A lone lysine stands among the glutamates and uncharged residues of this site on a HypC/HybG/HupF family hydrogenase formation chaperone from a Hydrogenedentes bacterium. An antibody Fv was mutated against it, each round starting from the best design so far, the template. All structures and binding effects here were computed, not measured.

Target: MCLAIPGKVIQIDESDPTLRMAKVQFAGVIKEISLALTPEVTEGMYVLVHAGMAINAVDEEEAERILEEFEEADMNMEIPPEEPSA

Starting Fv: VH: EVQLQQSGPELEKPGASVKISCMASGYTFILHYMNWVKQSNGKSLEWIGNIDPLPDKVRYNQKFKDKATLTVDKSSSTAYMQLKSLTSEDSAVYYCARVDQERLLSQAMDYWGQGTSVTVSS VL: DIVMTQSPATLSVTPGDRVSLSCRASQSIRRGLHWYQQKSHESPRLLIKYATESVIPSRFSGSGSGSDFTLSINSVEPEDVGVYYCQNDKVSNGTFGSGTKLEIK

Predicted complex (target, then binder):
């Protein structure tokens, strides 16, 4: 099942203005995620992530609902590949 | 080691305000919501609210929205709860409690402060 | 608001007994239910999260989903005396049950 996974934006790297990258928290791990498709995202926001990219922002209620659906389905959804924090 | 160290006991008069601190150590403060819980008469636990240190977002139990104010100081990894307009019904032990973030948006409170006793004289 | 109802209010047992504590939610909360133990003069301690996930290996186990949940102690020891609370996992309203006091006869 290829679903978008909610994550929380912890830190945004603005050093390359043409490629905004963020550290995004998932289930106790932090991964590097592209914000190229979501210019409105700021630190502390929740985003849906697919294929290493944030595809849109969501509020906490929607993020919670999606995560509860993953838990209920007992889906062993693959967390986005882990990257070491810089 | 994760620790939540709360400020000491408070004895106050009706109508006063009190501010309780909860200093966190042993983890990355901004990655975990902080909850506040009231315990009256050594038995009932009541959820007061929580605060997300990033982006400094607060939620309250409606019962406490006009009583409590939750804040954080990220630079000192400290959470605060202010109680205003104290009455004898506010006499209780108050806990801060960190949320387990093995799942995002969890409310499982995996570490608790030692509690702060507030006594409001009649 | 979701109301969490615990029963019984007090449970008096003999060491070695297997006991069960009940928690009911007023509407389905799926598996979003946590159990805490509070011993006299101590802070609450998380025992079980998400209905069935043990936080530490112990004689405690959790079961249930939806609106009916159970905390089981497979062989009660005197150190288990205390009050047990269930809690709803909602980030916007994580309410507690009123607790079950466990005591030794």
């Amino acid at each position: 099942m290829c679903l978008a996974i909610p994550g929380k934006v912890i830190q945004i790297d603005e050093s390359d203005p043409t490629l905004r990258m963020a550290k995004v928290q998932f289930a106790g791990v932090i991964k590097e995620i592209s914000l190229a498709l979501t210019p409105e995202v700021t630190e502390g926001m929740y985003v849906l992530v697919h294929a290493g990219m944030a595809i849109n922002a969501v509020d906490e209620e929607e993020a919670e609902r999606i995560l509860e659906e993953f838990e209920e389905a007992d889906m062993n959804m693959e967390i986005p590949p882990e990257e070491p924090s810089a | 080691e994760v620790q939540l160290q709360q400020s000491g006991p408070e004895l106050e008069k009706p109508g006063a305000s009190v501010k309780i601190s909860c200093m966190a150590s042993g983890y990355t403060f901004i990655l975990h919501y902080m909850n506040w819980v009231k315990q009256s008469n050594g038995k009932s636990l009541e959820w007061i609210g929580n605060i997300d240190p990033l982006p400094d977002k607060v939620r309250y139990n409606q019962k406490f929205k006009d009583k409590a104010t939750l804040t954080v100081d990220k630079s000192s990894s400290t959470a605060y709860m202010q109680l205003k307009s104290l009455t004898s019904e506010d006499s209780a032990v108050y806990y801060c409690a960190r949320v387990d973030q093995e799942r995002l948006l969890s409310q499982a409170m995996d570490y608790w402060g030692q509690g702060t006793s507030v006594t409001v004289s009649s | 608001d979701i109301v969490m109802t615990q029963s019984p209010a007090t449970l008096s047992v003999t060491p070695g007994d297997r006991v069960s504590l009940s928690c009911r939610a007023s509407q389905s909360i799926r598996r979003g239910l946590h159990w805490y133990q509070q011993k006299s003069h101590e802070s609450p301690r998380l025992l079980i999260k998400y209905a069935t996930e043990s936080v530490i290996p112990s004689r405690f186990s959790g079961s249930g989903s939806g609106s009916d949940f159970t905390l089981s102690i497979n062989s009660v020891e005197p150190e288990d005396v205390g009050v047990y609370y269930c809690q709803n996992d909602k980030v916007s309203n994580g309410t507690f049950g009123s607790g079950t006091k466990l005591e030794i006869k």

H: and L: mark the binder's heavy and light chains, each numbered sequentially, and unprefixed residues are the target's. The site's strands carry the lysine, K8, along with I10 and Y46, while an acidic helical stretch runs from E60 to E78.

Round 1 tried H:D52→W/H:R59→K. The aspartate had formed a salt bridge with K8, and the arginine another with E60. The variant lost much of its predicted affinity and could not be placed reliably on the target. Replacing K8's charge partner with a bulky ring was a plausible cause, though neither mutation was tested alone.

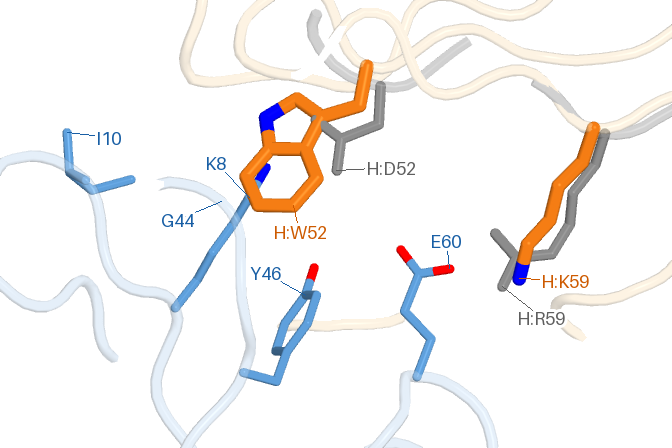
H:D52→W/H:R59→K laid onto the template's pose, with old side chains gray, new ones orange, and target residues including K8 and E60 blue. In every panel, a dashed line is a polar contact in that particular model; some don't hold up in repeat predictions, and the text doesn't count them.

In round 2, L:V91→L lengthened a residue that lay against E64 and made a backbone hydrogen bond to it. The computed effect on binding was favorable. Leucine kept the bond and reached E60, while H:Q101 gained a hydrogen bond to Q25. Longer reach probably helped, and the variant became the template.

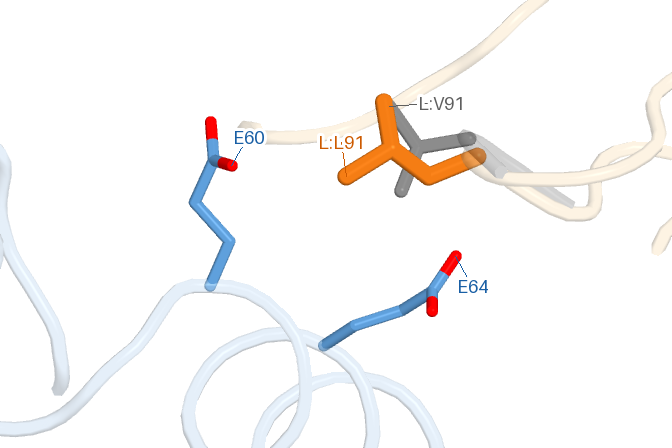
L:V91→L beside E60 and E64.

Round 3 made H:R59→H, where arginine now formed salt bridges with E60 and E61. The binder was predicted to be about equally potent, and the template stayed. Histidine hydrogen-bonded to E60, suggesting that a polar contact could stand in for the charge here.

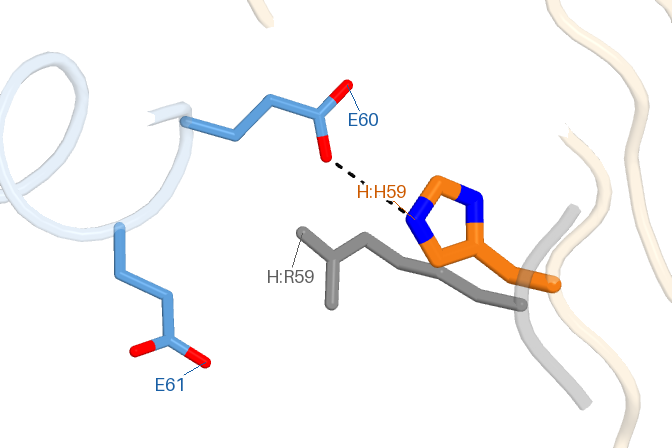
H:R59→H beside E60 and E61.

Round 4 tried H:L31→D/H:L54→I. Both leucines had touched I10, and H:L54 also met E43 and G44. All told, the modelled variant bound far more weakly and was dropped. Aspartate made a backbone hydrogen bond to Q25, and isoleucine retained E43 and a backbone bond to K8. Neither covered I10, so lost hydrophobic contact was a likely cost.

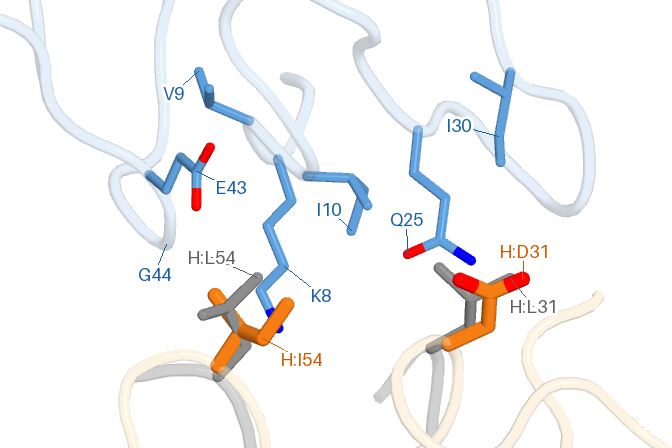
H:L31→D/H:L54→I with K8, I10, Q25, E43 and G44.

Round 5 combined H:E102→Y/H:L104→F. The glutamate had only grazed A27 and G28, while the leucine rested on G7, Q25 and F26. The predicted complex appeared less stable than the template, which was kept. Tyrosine stayed peripheral, and phenylalanine spread across P6, G7, K8, A27, Y46 and L67. These broader contacts did not explain the loss.

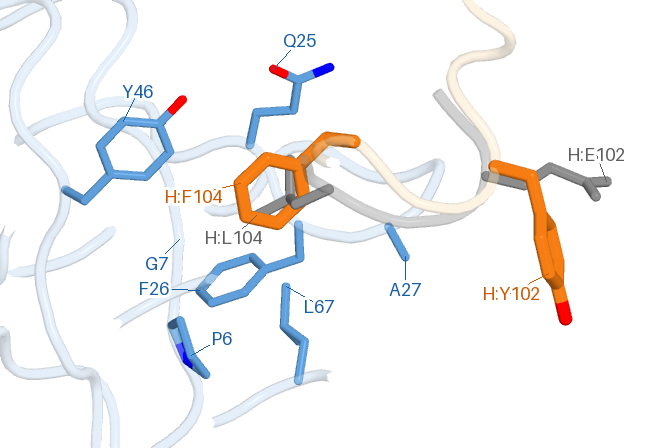
H:E102→Y/H:L104→F near P6, G7, A27, Y46 and L67.

Round 6 made H:L105→G/L:R30→I. The leucine had nestled among Y46, E60, A63 and E64, and the arginine had paired with E68 and E72. Predicted affinity fell steeply, no dependable binding pose emerged, and both mutations were discarded. Glycine may have left a cavity and loosened CDR-H3, but its effect could not be separated from the isoleucine's.

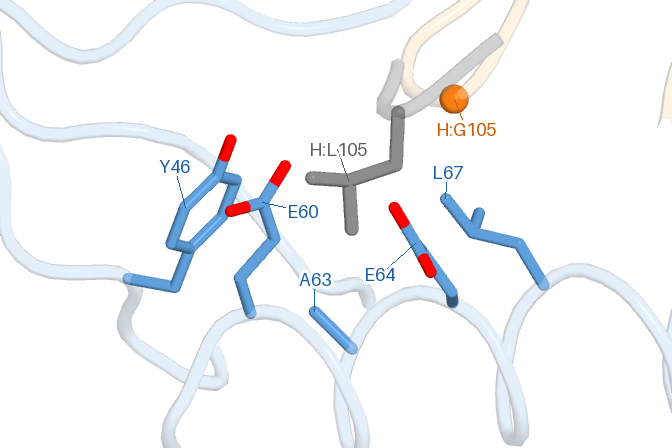
H:L105→G with Y46, E60, A63 and E64.

Round 7 changed the same leucine alone, placing H:L105→W between Y46 and the helix. The computed effect was strongly unfavorable, and leucine stayed. The variant's pose was uncertain, but a space that suited leucine was probably too tight for tryptophan.

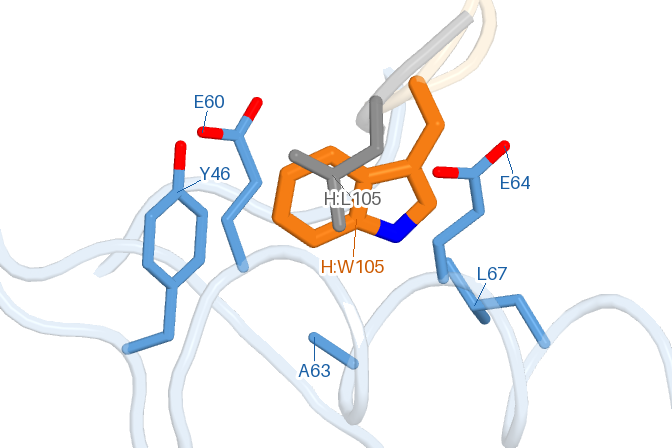
H:L105→W with Y46, A63, E64 and L67.

In round 8, L:L91→Y replaced the leucine that touched E60 and made a backbone bond to E64. Expected potency was about the same, so the template kept leucine. Tyrosine lay against E60 and E64 and hydrogen-bonded to E61, while H:R59 lost its salt bridge to E61. Gain and loss may have cancelled.

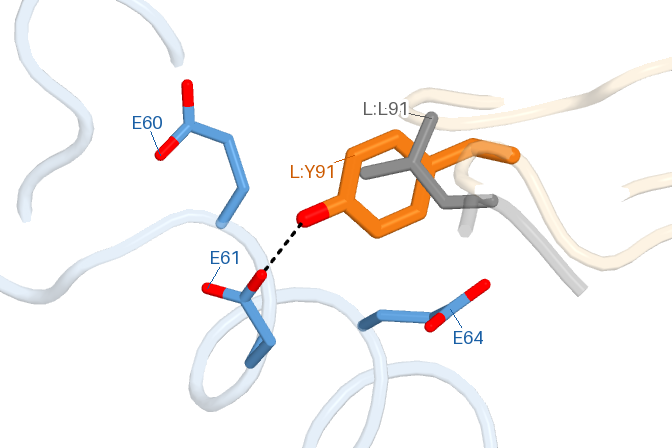
L:L91→Y beside E60, E61 and E64.

Round 9 tried H:L31→S/H:L104→Q, altering one leucine on I10 and another on G7, Q25 and F26. Overall, the variant was predicted to bind far more weakly and was set aside. Serine hydrogen-bonded to Q25, and glutamine bonded to the P6 backbone while touching F26 and L67. Polar groups must shed water to make such bonds, which perhaps left too little gain to replace the leucines' hydrophobic contacts.

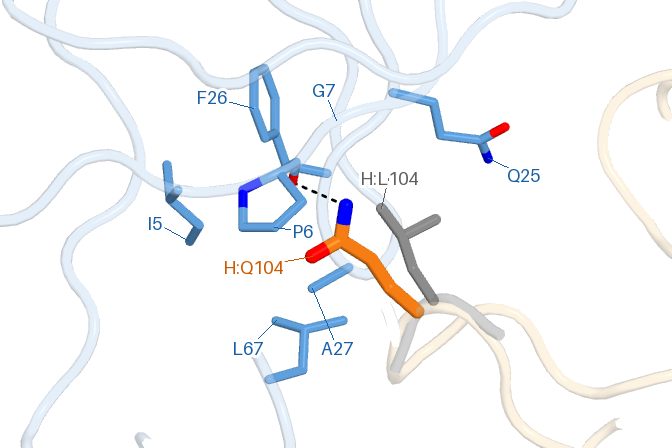
H:L104→Q among P6, G7, Q25, F26 and L67.

Round 10 used L:R30→D to reverse a charge that had paired with E68 and E72. The modelled complex appeared far less stable than the template, and the mutation was rejected. No reliable pose was found, but repulsion between aspartate and the helix's glutamates was the likely reason.

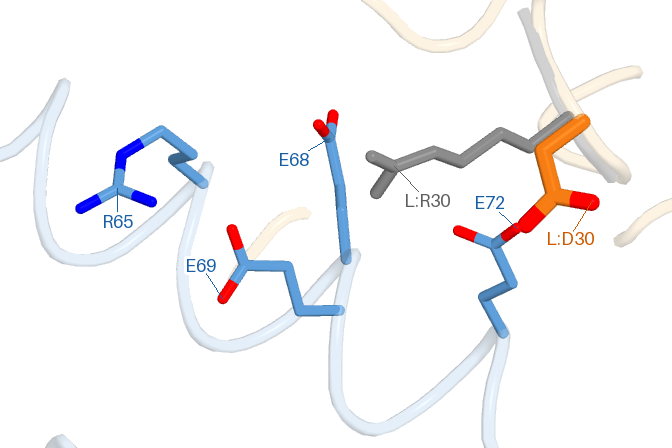
L:R30→D laid onto the template's pose, near R65, E68, E69 and E72.

Round 11 introduced H:Y33→K/H:A108→V. The tyrosine had hydrogen-bonded to Y46 and E60, whereas the alanine had no lasting target contact. The variant gained predicted affinity and became the template. Lysine formed a salt bridge with E60, although H:R59 lost its bridge to E61. The new charge pair may have helped, but so might valine, acting within the antibody without steadily touching the target.

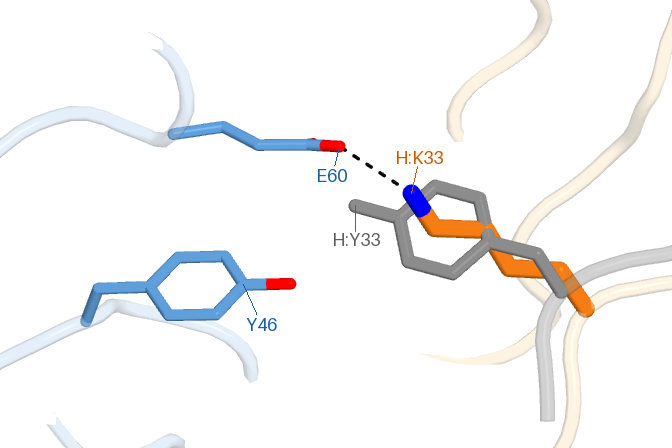
H:Y33→K beside Y46 and E60.

Round 12 tested H:L31→F/H:P55→H. The leucine now touched I10 and I30, and the proline sat against G44. The predicted effect was highly unfavorable, so neither was kept. With no trustworthy pose, the cause remained open: the larger rings may have crowded the strands, or CDR-H2 may have needed proline's rigidity.

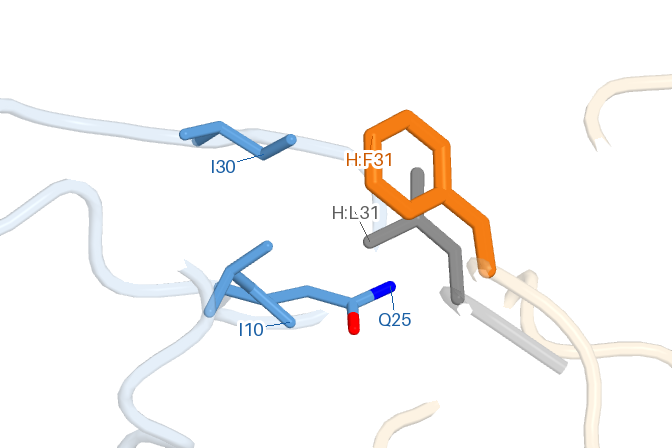
H:L31→F near I10, Q25 and I30.

Round 13 made H:L31→N/H:L104→I, changing the leucine on I10 and I30 and the one now on P6, G7, Y46 and L67. The binder was expected to be far less potent, and the template stood. Asparagine scarcely reached I10, while isoleucine kept its predecessor's contacts and added Q25 and F26. This pointed to uncovering I10 as a cost, without excluding a poor fit for isoleucine.

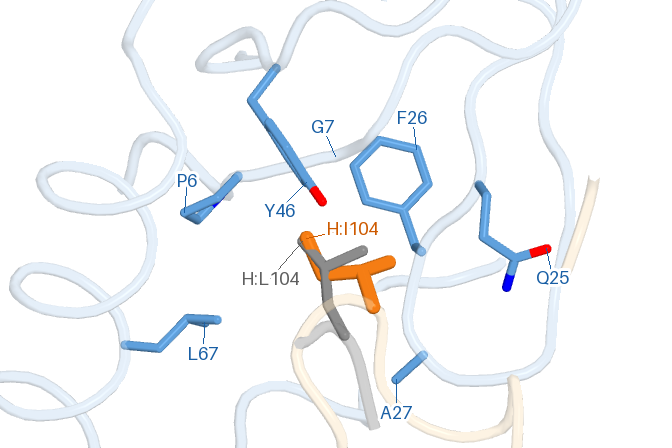
H:L104→I among P6, G7, Q25, F26, Y46 and L67.

In round 14, H:L54→A shortened the side chain lying across I10, E43 and G44. The modelled variant bound far more weakly and was not retained. The backbone hydrogen bond to K8 survived, but the packing vanished. As a single mutation, it gave the clearest sign that this leucine's nonpolar bulk mattered.

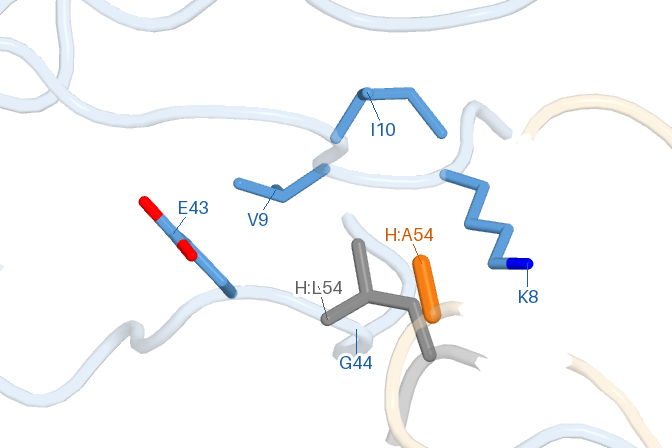
H:L54→A with K8, I10, E43 and G44.

Round 15 tried L:R30→L/L:E53→Q. The arginine had formed salt bridges with E68 and E72, while the glutamate made no consistent target contact. Carrying both, the predicted complex appeared more stable than the template, and they were adopted. Leucine lay along E68, E71, E72 and M75, and neighbouring L:R31 gained a backbone hydrogen bond to E71 and a salt bridge with D74. Closer packing on the helix may have helped, as may removing a negative charge from a binder facing an acidic target.

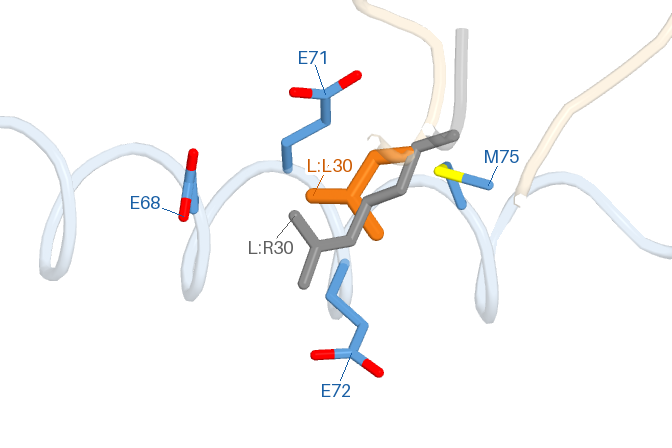
L:R30→L beside E68, E71, E72 and M75.

The best design overall carried H:Y33→K/H:A108→V/L:R30→L/L:E53→Q/L:V91→L. It was predicted to bind far better than the starting Fv, with a confidently modelled interface.

Final Fv: VH: EVQLQQSGPELEKPGASVKISCMASGYTFILHKMNWVKQSNGKSLEWIGNIDPLPDKVRYNQKFKDKATLTVDKSSSTAYMQLKSLTSEDSAVYYCARVDQERLLSQVMDYWGQGTSVTVSS VL: DIVMTQSPATLSVTPGDRVSLSCRASQSILRGLHWYQQKSHESPRLLIKYATQSVIPSRFSGSGSGSDFTLSINSVEPEDVGVYYCQNDKLSNGTFGSGTKLEIK

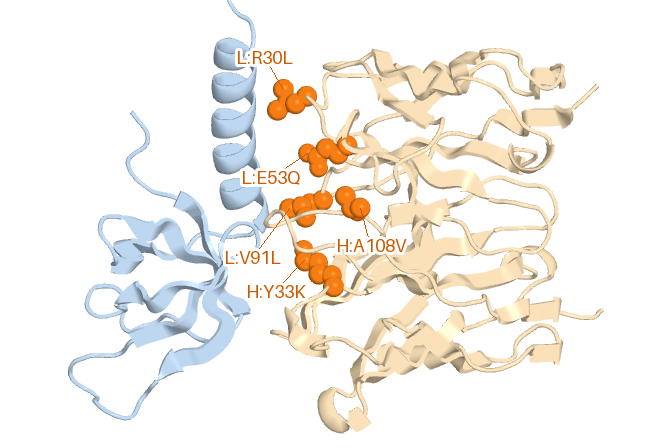
The final complex, with the target pale blue, the binder pale orange, and side chains that differ from the start as orange spheres.

Against this target, the predictions favored leucine-sized hydrophobic contacts bordered by complementary charges. The firmest evidence supported H:L54 over I10 and G44, and H:L105 between Y46 and the helix. Leucine also seemed preferable at H:L31 and H:L104, though these were changed only in pairs. At L:91, leucine or tyrosine reached E60 where valine had not.

Around this core, the favored design set H:D52 against K8 and met the acidic helix with H:K33, H:K57, H:R59, L:R31 and L:K90. Positive charge was not needed everywhere, since histidine served at H:59 and the best design had leucine at L:30. The predictions argued against an acid at L:30, alanine at H:54, tryptophan at H:105, and trading hydrophobic cover on I10 for hydrogen bonds.